Q: What surface does the binder cover? The target is an ATP-dependent RNA helicase PRP5/DDX46/KHDC4 KH domain-containing protein, or possibly one domain of it.

Target: MGEHYEGELEINDFPLNARWKVTHKETLGPISEWTGAAITTRGQFFPSGKVPGPGDRKLYLFIQGPTEQSVNRAKAELKRVLEDITNPN

Starting binder: QLVNLGGLSEATRDYMANLYMDKASEHQKEAIDLGEKGYPQAQIDRAAELANKILIASQDYFASKDDAERKRIAERITKLMAEFEAAVAQ

Structure prediction before any mutation:
């Protein structure tokens, strides 16, 4: 616990192409490298109109890093990628 | 009887893990392709759901340090891939 920090970014409700982009290793690799954070995908995708059952969570990115800044920088970059794809103008 | 070979070599495990991760990415691209071709939303959603399950299972395979656990995960990935193929073949 004291050796690393963690954060989460829910991505379930973003469009499919945005969800793919932020779970794709060609996107995650560079982000992990320069932020120092590790990023993995967790949860399950729930389409509109479906809700998670007990113990289930909507699709999210789990972010772990050696400092709070590392996690915050990775989270900010992931949000930027999602915004760029969802609102390209 | 199980033979104690010390498990799969680290290089072979890493190769298999990366292969599964690459296949998971390919399945996600197939789901996107269905959307671009105008397939029914329910079919696209099911394919996307399965592709994400395959991705997560592939991450679990990569992180596992137990050969028995990896075998169970590989079996789950195989089943999920079969479900994916059925979902996109409709």
């Amino acid at each position: 616990m004291g050796e690393h920090y963690e954060g989460e970014l829910e991505i379930n409700d973003f469009p499919l192409n945005a969800r793919w982009k932020v779970t794709h290793k060609e996107t995650l690799g560079p982000i992990s490298e320069w932020t120092g954070a590790a990023i993995t995908t967790r949860g399950q995708f729930f389409p509109s109109g479906k809700v998670p059952g007990p113990g289930d969570r909507k699709l999210y990115l789990f972010i772990q890093g050696p400092t709070e800044q590392s996690v915050n920088r990775a989270k900010a970059e992931l949000k930027r990628v999602l915004e760029d794809i969802t609102n390209p103008n | 009887q199980l033979v104690n070979l010390g498990g799969l070599s680290e290089a072979t495990r890493d190769y298999m893990a990366n292969l599964y991760m690459d296949k998971a990415s390919e399945h996600q691209k197939e789901a996107i392709d269905l959307g671009e071709k105008g397939y029914p939303q329910a079919q696209i959603d099911r394919a996307a759901e399965l592709a994400n399950k395959i991705l997560i299972a592939s991450q679990d395979y990569f992180a596992s340090k137990d050969d028995a656990e990896r075998k169970r995960i590989a079996e789950r990935i195989t089943k999920l891939m079969a479900e994916f193929e059925a979902a996109v073949a409709q």

A: It covers a helical stretch bearing the target's Leu16, Trp20 and Thr23, a strand from Thr40 to Arg42, and loop residues including His24, Phe45 and Pro47. The binder's first two helices make the contacts. All structures and binding effects here are computed, and none is measured.

Q: What happens when the binder takes A31G and E49Q? Ala31 only grazes the target's Leu16, and Glu49 its Phe45.

A: Computed binding goes down sharply. Gln49 hydrogen-bonds to the Phe45 backbone and Gly31 still grazes Leu16, but the binder's Ser25 loses its hydrogen bond to the target's His24. Glycine may loosen the first helix, though either mutation could be responsible.

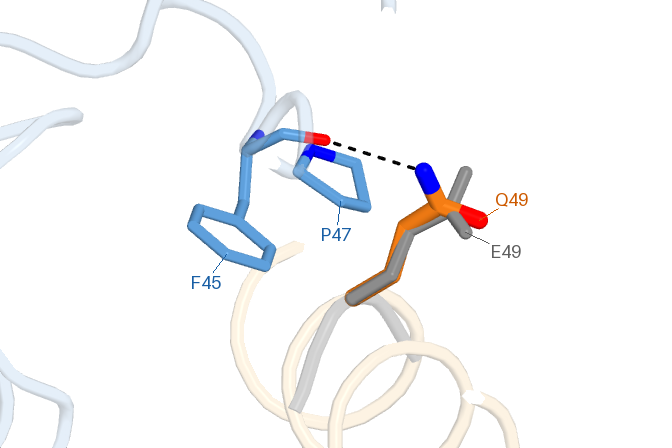
E49Q beside the target's Phe45 and Pro47, with the old side chain gray, the new one orange and target residues blue. In every panel, a dashed line is a polar contact in that particular model; a bond that most other predictions lack is treated as absent in the text.

Q: And D45S with L55W? The binder's Asp45 rests against the target's Phe45 and Pro47, and Leu55 against its Thr23 and Thr41.

A: The pair is predicted to be strongly deleterious. The variant cannot be placed reliably on the target, so its contacts are unknown. Tryptophan may be too bulky for the space by the threonines, or serine too short to replace aspartate.

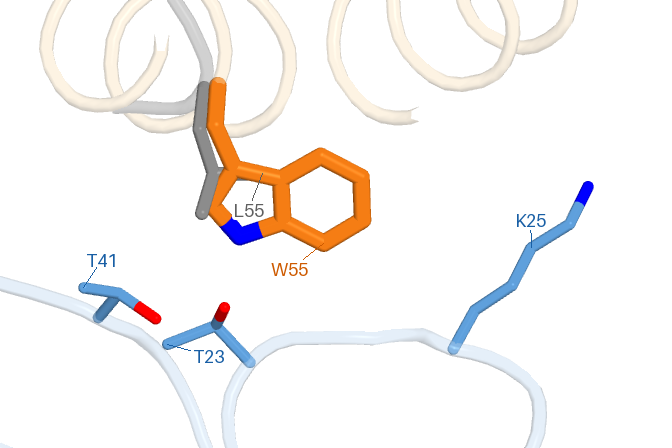
L55W laid onto the parent's pose, with the target's Thr23, Lys25 and Thr41.

Q: What about L55Q and I56V? Leu55 meets those same threonines, and Ile56 lies against the target's Thr41 and Arg42.

A: This variant underperforms in silico. Gln55 trades leucine's packing for a hydrogen bond to the Thr23 backbone, while the smaller Val56 keeps both partners. The new bond probably cannot repay the lost nonpolar contact.

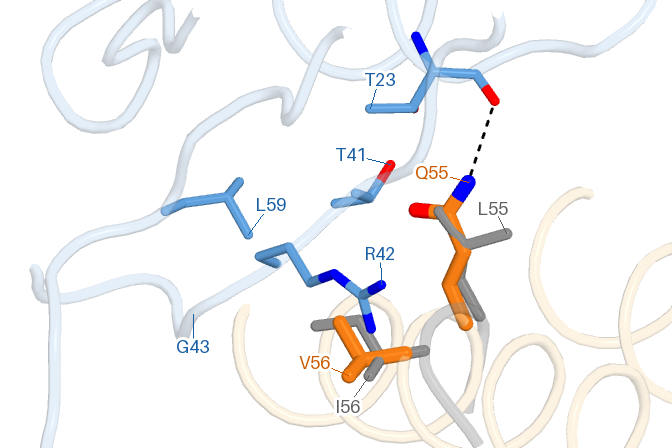
L55Q and I56V among the target's Thr23, Thr41, Arg42, Gly43 and Leu59.

Q: Suppose I56F comes with Q59L. Ile56 touches Thr41 and Arg42, while the binder's Gln59 touches the target's Thr40 and Thr41 and hydrogen-bonds to the Thr41 backbone.

A: The modelled interface deteriorates severely, and no dependable binding arrangement emerges. Leucine's side chain cannot make that hydrogen bond, and phenylalanine may crowd the strand; their effects cannot be separated.

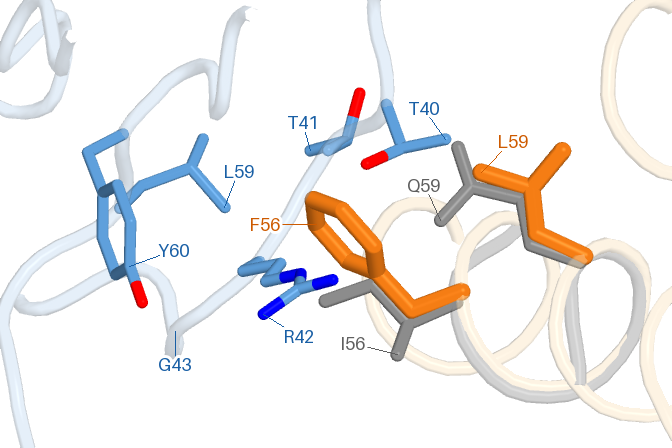
I56F and Q59L laid onto the parent's pose, near the target's Thr40, Thr41, Arg42 and Leu59.

Q: How do S25D and E49I fare? Ser25 hydrogen-bonds to the target's His24, and Glu49 just brushes its Phe45.

A: The modelled interface improves, and this variant becomes the parent. Asp25 hydrogen-bonds to both Trp20 and His24, while Ile49 settles against Phe45 and Pro47. Both plausibly help: a carboxylate can accept bonds from ring NH groups, and isoleucine suits a nonpolar patch.

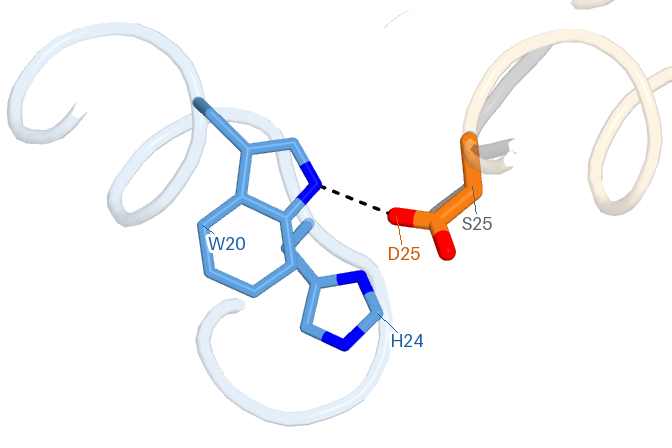
S25D with the target's Trp20 and His24.

Q: What do Q28I and A51Y do to that parent? Gln28 leans on the target's Trp20, and Ala51 has no lasting target contact.

A: Computed binding goes down, although Ile28 reaches Leu16 as well as Trp20, and Tyr51 hydrogen-bonds to the target's Thr23. These added contacts do not explain the decline.

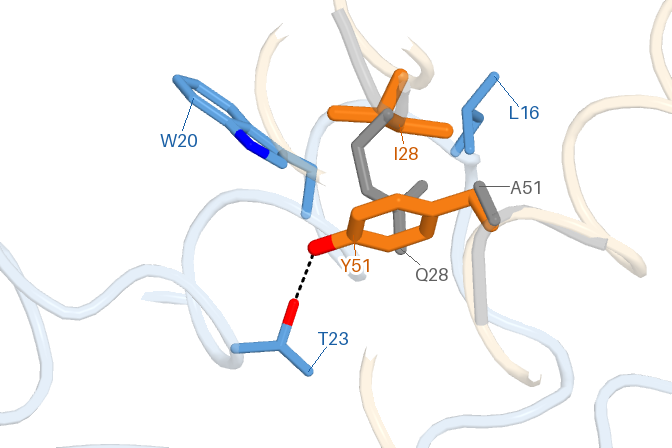
Q28I and A51Y near the target's Leu16, Trp20 and Thr23.

Q: And N18D with I49V? The binder's Asn18 does not engage the target, while Ile49 sits against Phe45 and Pro47.

A: The pair is predicted to be neutral, so the parent stays. Asp18 remains out of contact and Val49 keeps both partners, suggesting that a smaller branched nonpolar side chain serves about as well.

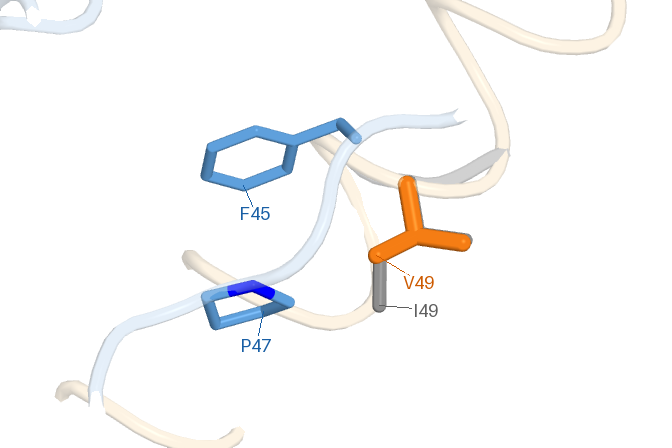
I49V beside the target's Phe45 and Pro47.

Q: What follows from D22G and A31G? The binder's Asp22 forms a salt bridge with the target's Lys25, and Ala31 lightly touches its Leu16.

A: The variant underperforms badly in silico. Gly22 loses the salt bridge, while Gly31 still skims Leu16. Two glycines may also destabilize the helix. Both variants containing A31G fall far in the predictions, which casts suspicion on it without isolating it.

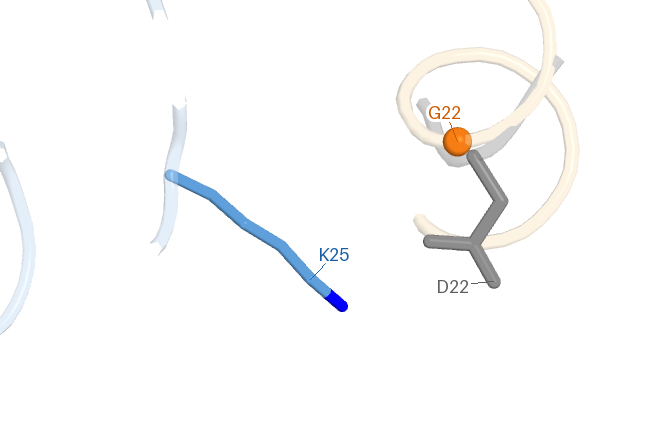
D22G with the target's Lys25.

Q: How about G7D and A48D? Gly7 lies in a binder loop with no regular target contact, and Ala48 touches the target's Phe45.

A: This variant outperforms the parent in silico and replaces it. Asp48 keeps Phe45, reaches the target's Leu16 and forms a salt bridge with its Arg19. Asp7 stays out of contact, so the new charge pair is the likelier cause, though the mutations come together.

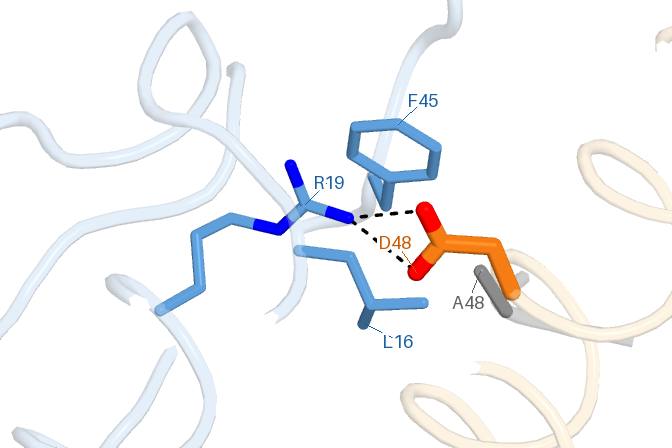
A48D with the target's Leu16, Arg19 and Phe45.

Q: What does Q28I do alongside S58T? Gln28 rests on the target's Trp20, and the binder's Ser58 has no stable partner there.

A: The combination is predicted to be deleterious. Ile28 still meets Trp20 and Thr58 gains nothing, so the contacts offer no explanation. Threonine's lower preference for helices might contribute.

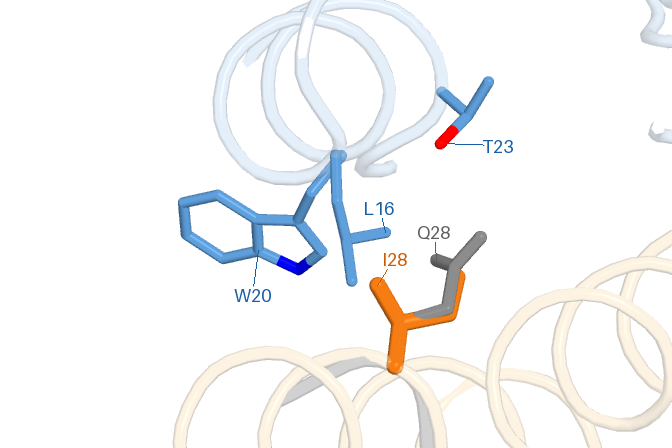
Q28I near the target's Leu16, Trp20 and Thr23.

Q: And Q28I with A74G? Gln28 again starts against Trp20, while Ala74, in the binder's third helix, is clear of the target.

A: Computed binding holds about level, and the parent stays. Ile28 keeps the Trp20 contact and Gly74 makes none. Isoleucine therefore seems tolerable here, hinting that S58T contributes to the previous decline.

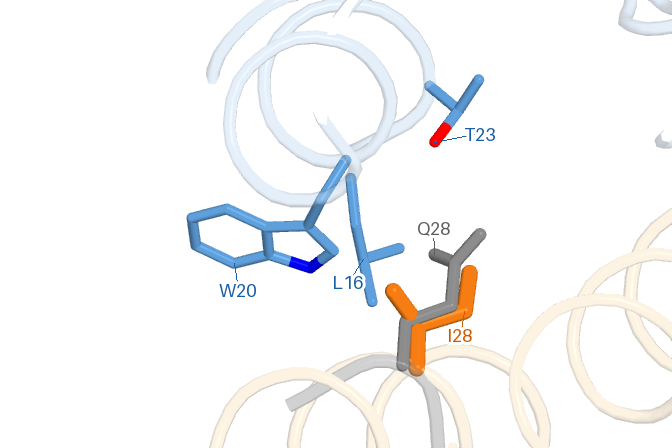
Q28I and the target's Leu16, Trp20 and Thr23.

Q: What about H27L with A51Y? Neither His27 nor Ala51 consistently touches the target.

A: The modelled interface deteriorates. Leu27 stays out of contact, Tyr51 hydrogen-bonds to the target's Thr23, and the binder's Gln28 gains a hydrogen bond to Trp20. The extra bonds do not account for this, but the tyrosine recurs from an earlier decline and may fit awkwardly.

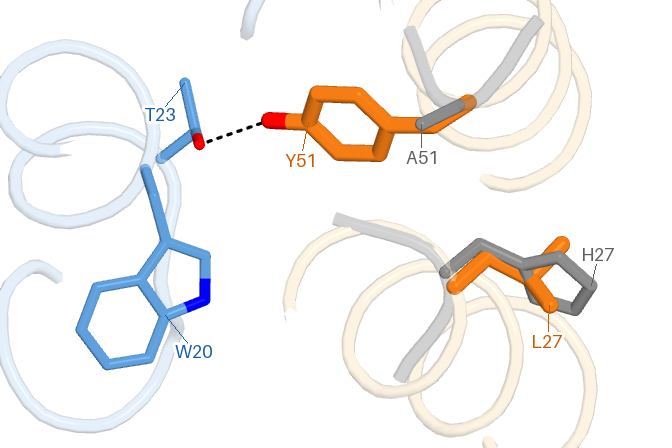
H27L and A51Y with the target's Trp20 and Thr23.

Q: What is the effect of L34K and K37E? Leu34 and Lys37 belong to the binder's first helix, and neither holds a target contact.

A: Computed binding drops steeply, and the binder's position becomes uncertain. No direct contact explains it. Burying a charge in place of Leu34, or reversing the charge at 37, could disturb the binder's own fold.

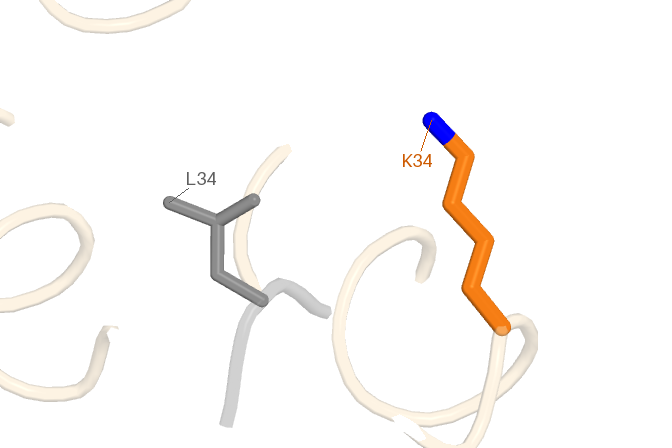
L34K laid onto the parent's pose, with no target residue close enough to be drawn.

Q: How do Q28I and A51Y fare now that the parent carries Asp7 and Asp48? Gln28 touches Trp20, and Ala51 has no steady partner.

A: Once more the pair underperforms in silico. Ile28 contacts Leu16 and Trp20, and this time Tyr51 lies against Trp20 and hydrogen-bonds to it. Since Q28I can be neutral in other company, the bulky tyrosine is the stronger suspect.

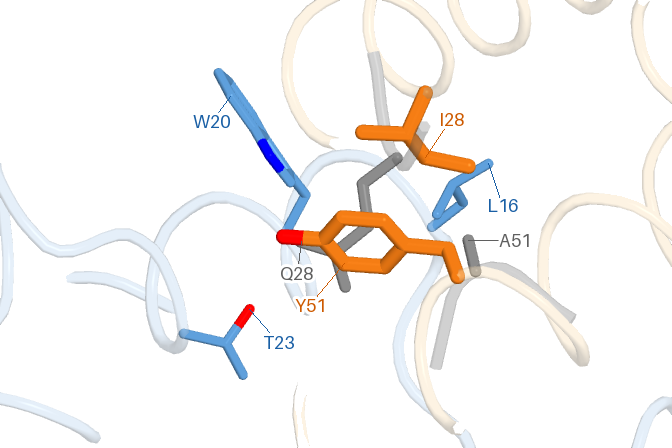
Q28I and A51Y beside the target's Leu16, Trp20 and Thr23.

Q: And K23L with Q28I? The binder's Lys23 makes no persistent target contact, while Gln28 lies on Trp20.

A: The modelled interface is essentially unchanged, so the parent is kept. Leu23 finds no partner and Ile28 stays on Trp20. That ring apparently accepts either glutamine or isoleucine as a neighbour.

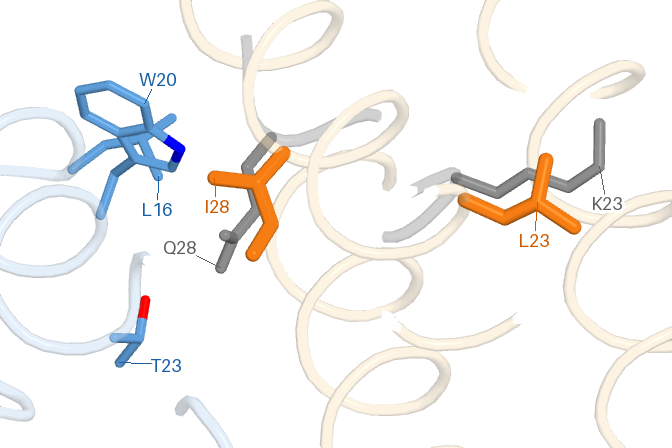
K23L and Q28I with the target's Leu16, Trp20 and Thr23.

Q: What happens with D25N and Q28D? The binder's Asp25 hydrogen-bonds to the target's Trp20 and His24, and Gln28 presses against Trp20.

A: The change is predicted to be deleterious. Asn25 has a backbone hydrogen bond with Trp20 but merely touches His24. Asp28 still meets Trp20, while the binder's Lys29 loses its contact with that residue. Weaker hydrogen bonding at 25 or a charge beside the ring at 28 could be responsible.

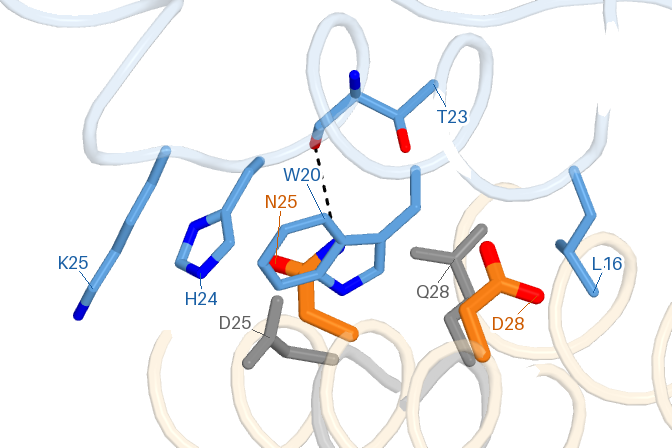
D25N and Q28D among the target's Leu16, Trp20, Thr23, His24 and Lys25.

Q: Which design comes out best overall?

A: The one carrying G7D, S25D, A48D and E49I. It outperforms the starting binder in silico, and its interface is predicted with confidence.

Final binder: QLVNLGDLSEATRDYMANLYMDKADEHQKEAIDLGEKGYPQAQIDRADILANKILIASQDYFASKDDAERKRIAERITKLMAEFEAAVAQ

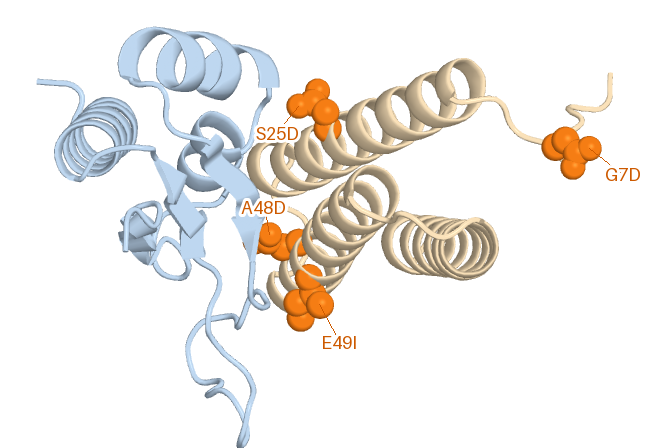
The final complex, with the target pale blue, the binder pale orange and side chains that differ from the start as orange spheres.

Q: What does this target want from a binder?

A: Along the binder's first helix, the predictions favor aspartate at 22 for the target's Lys25, and aspartate at 25 for its Trp20 and His24. The binder's Gln28, Lys29 and Ile32 surround Trp20, with Ile32 also reaching Leu16 and Asn17. Isoleucine is tolerated at 28 but shows no gain.

Along the second helix, they favor aspartate at 48, facing the target's Arg19, and isoleucine or valine at 49. The binder's Asp45, Asp48, Ile49 and Asn52 together cover the Phe45 and Pro47 loop. Medium nonpolar side chains, Leu55 and Ile56, suit the area around the target's Thr41, whose backbone bonds to the binder's Gln59.

They disfavor variants with glycine at 22 or 31, aromatic bulk at 51, 55 or 56, glutamine at 55, leucine at 59, or the pairs D25N with Q28D and L34K with K37E. Because every mutation comes with a partner, these individual preferences remain inferences.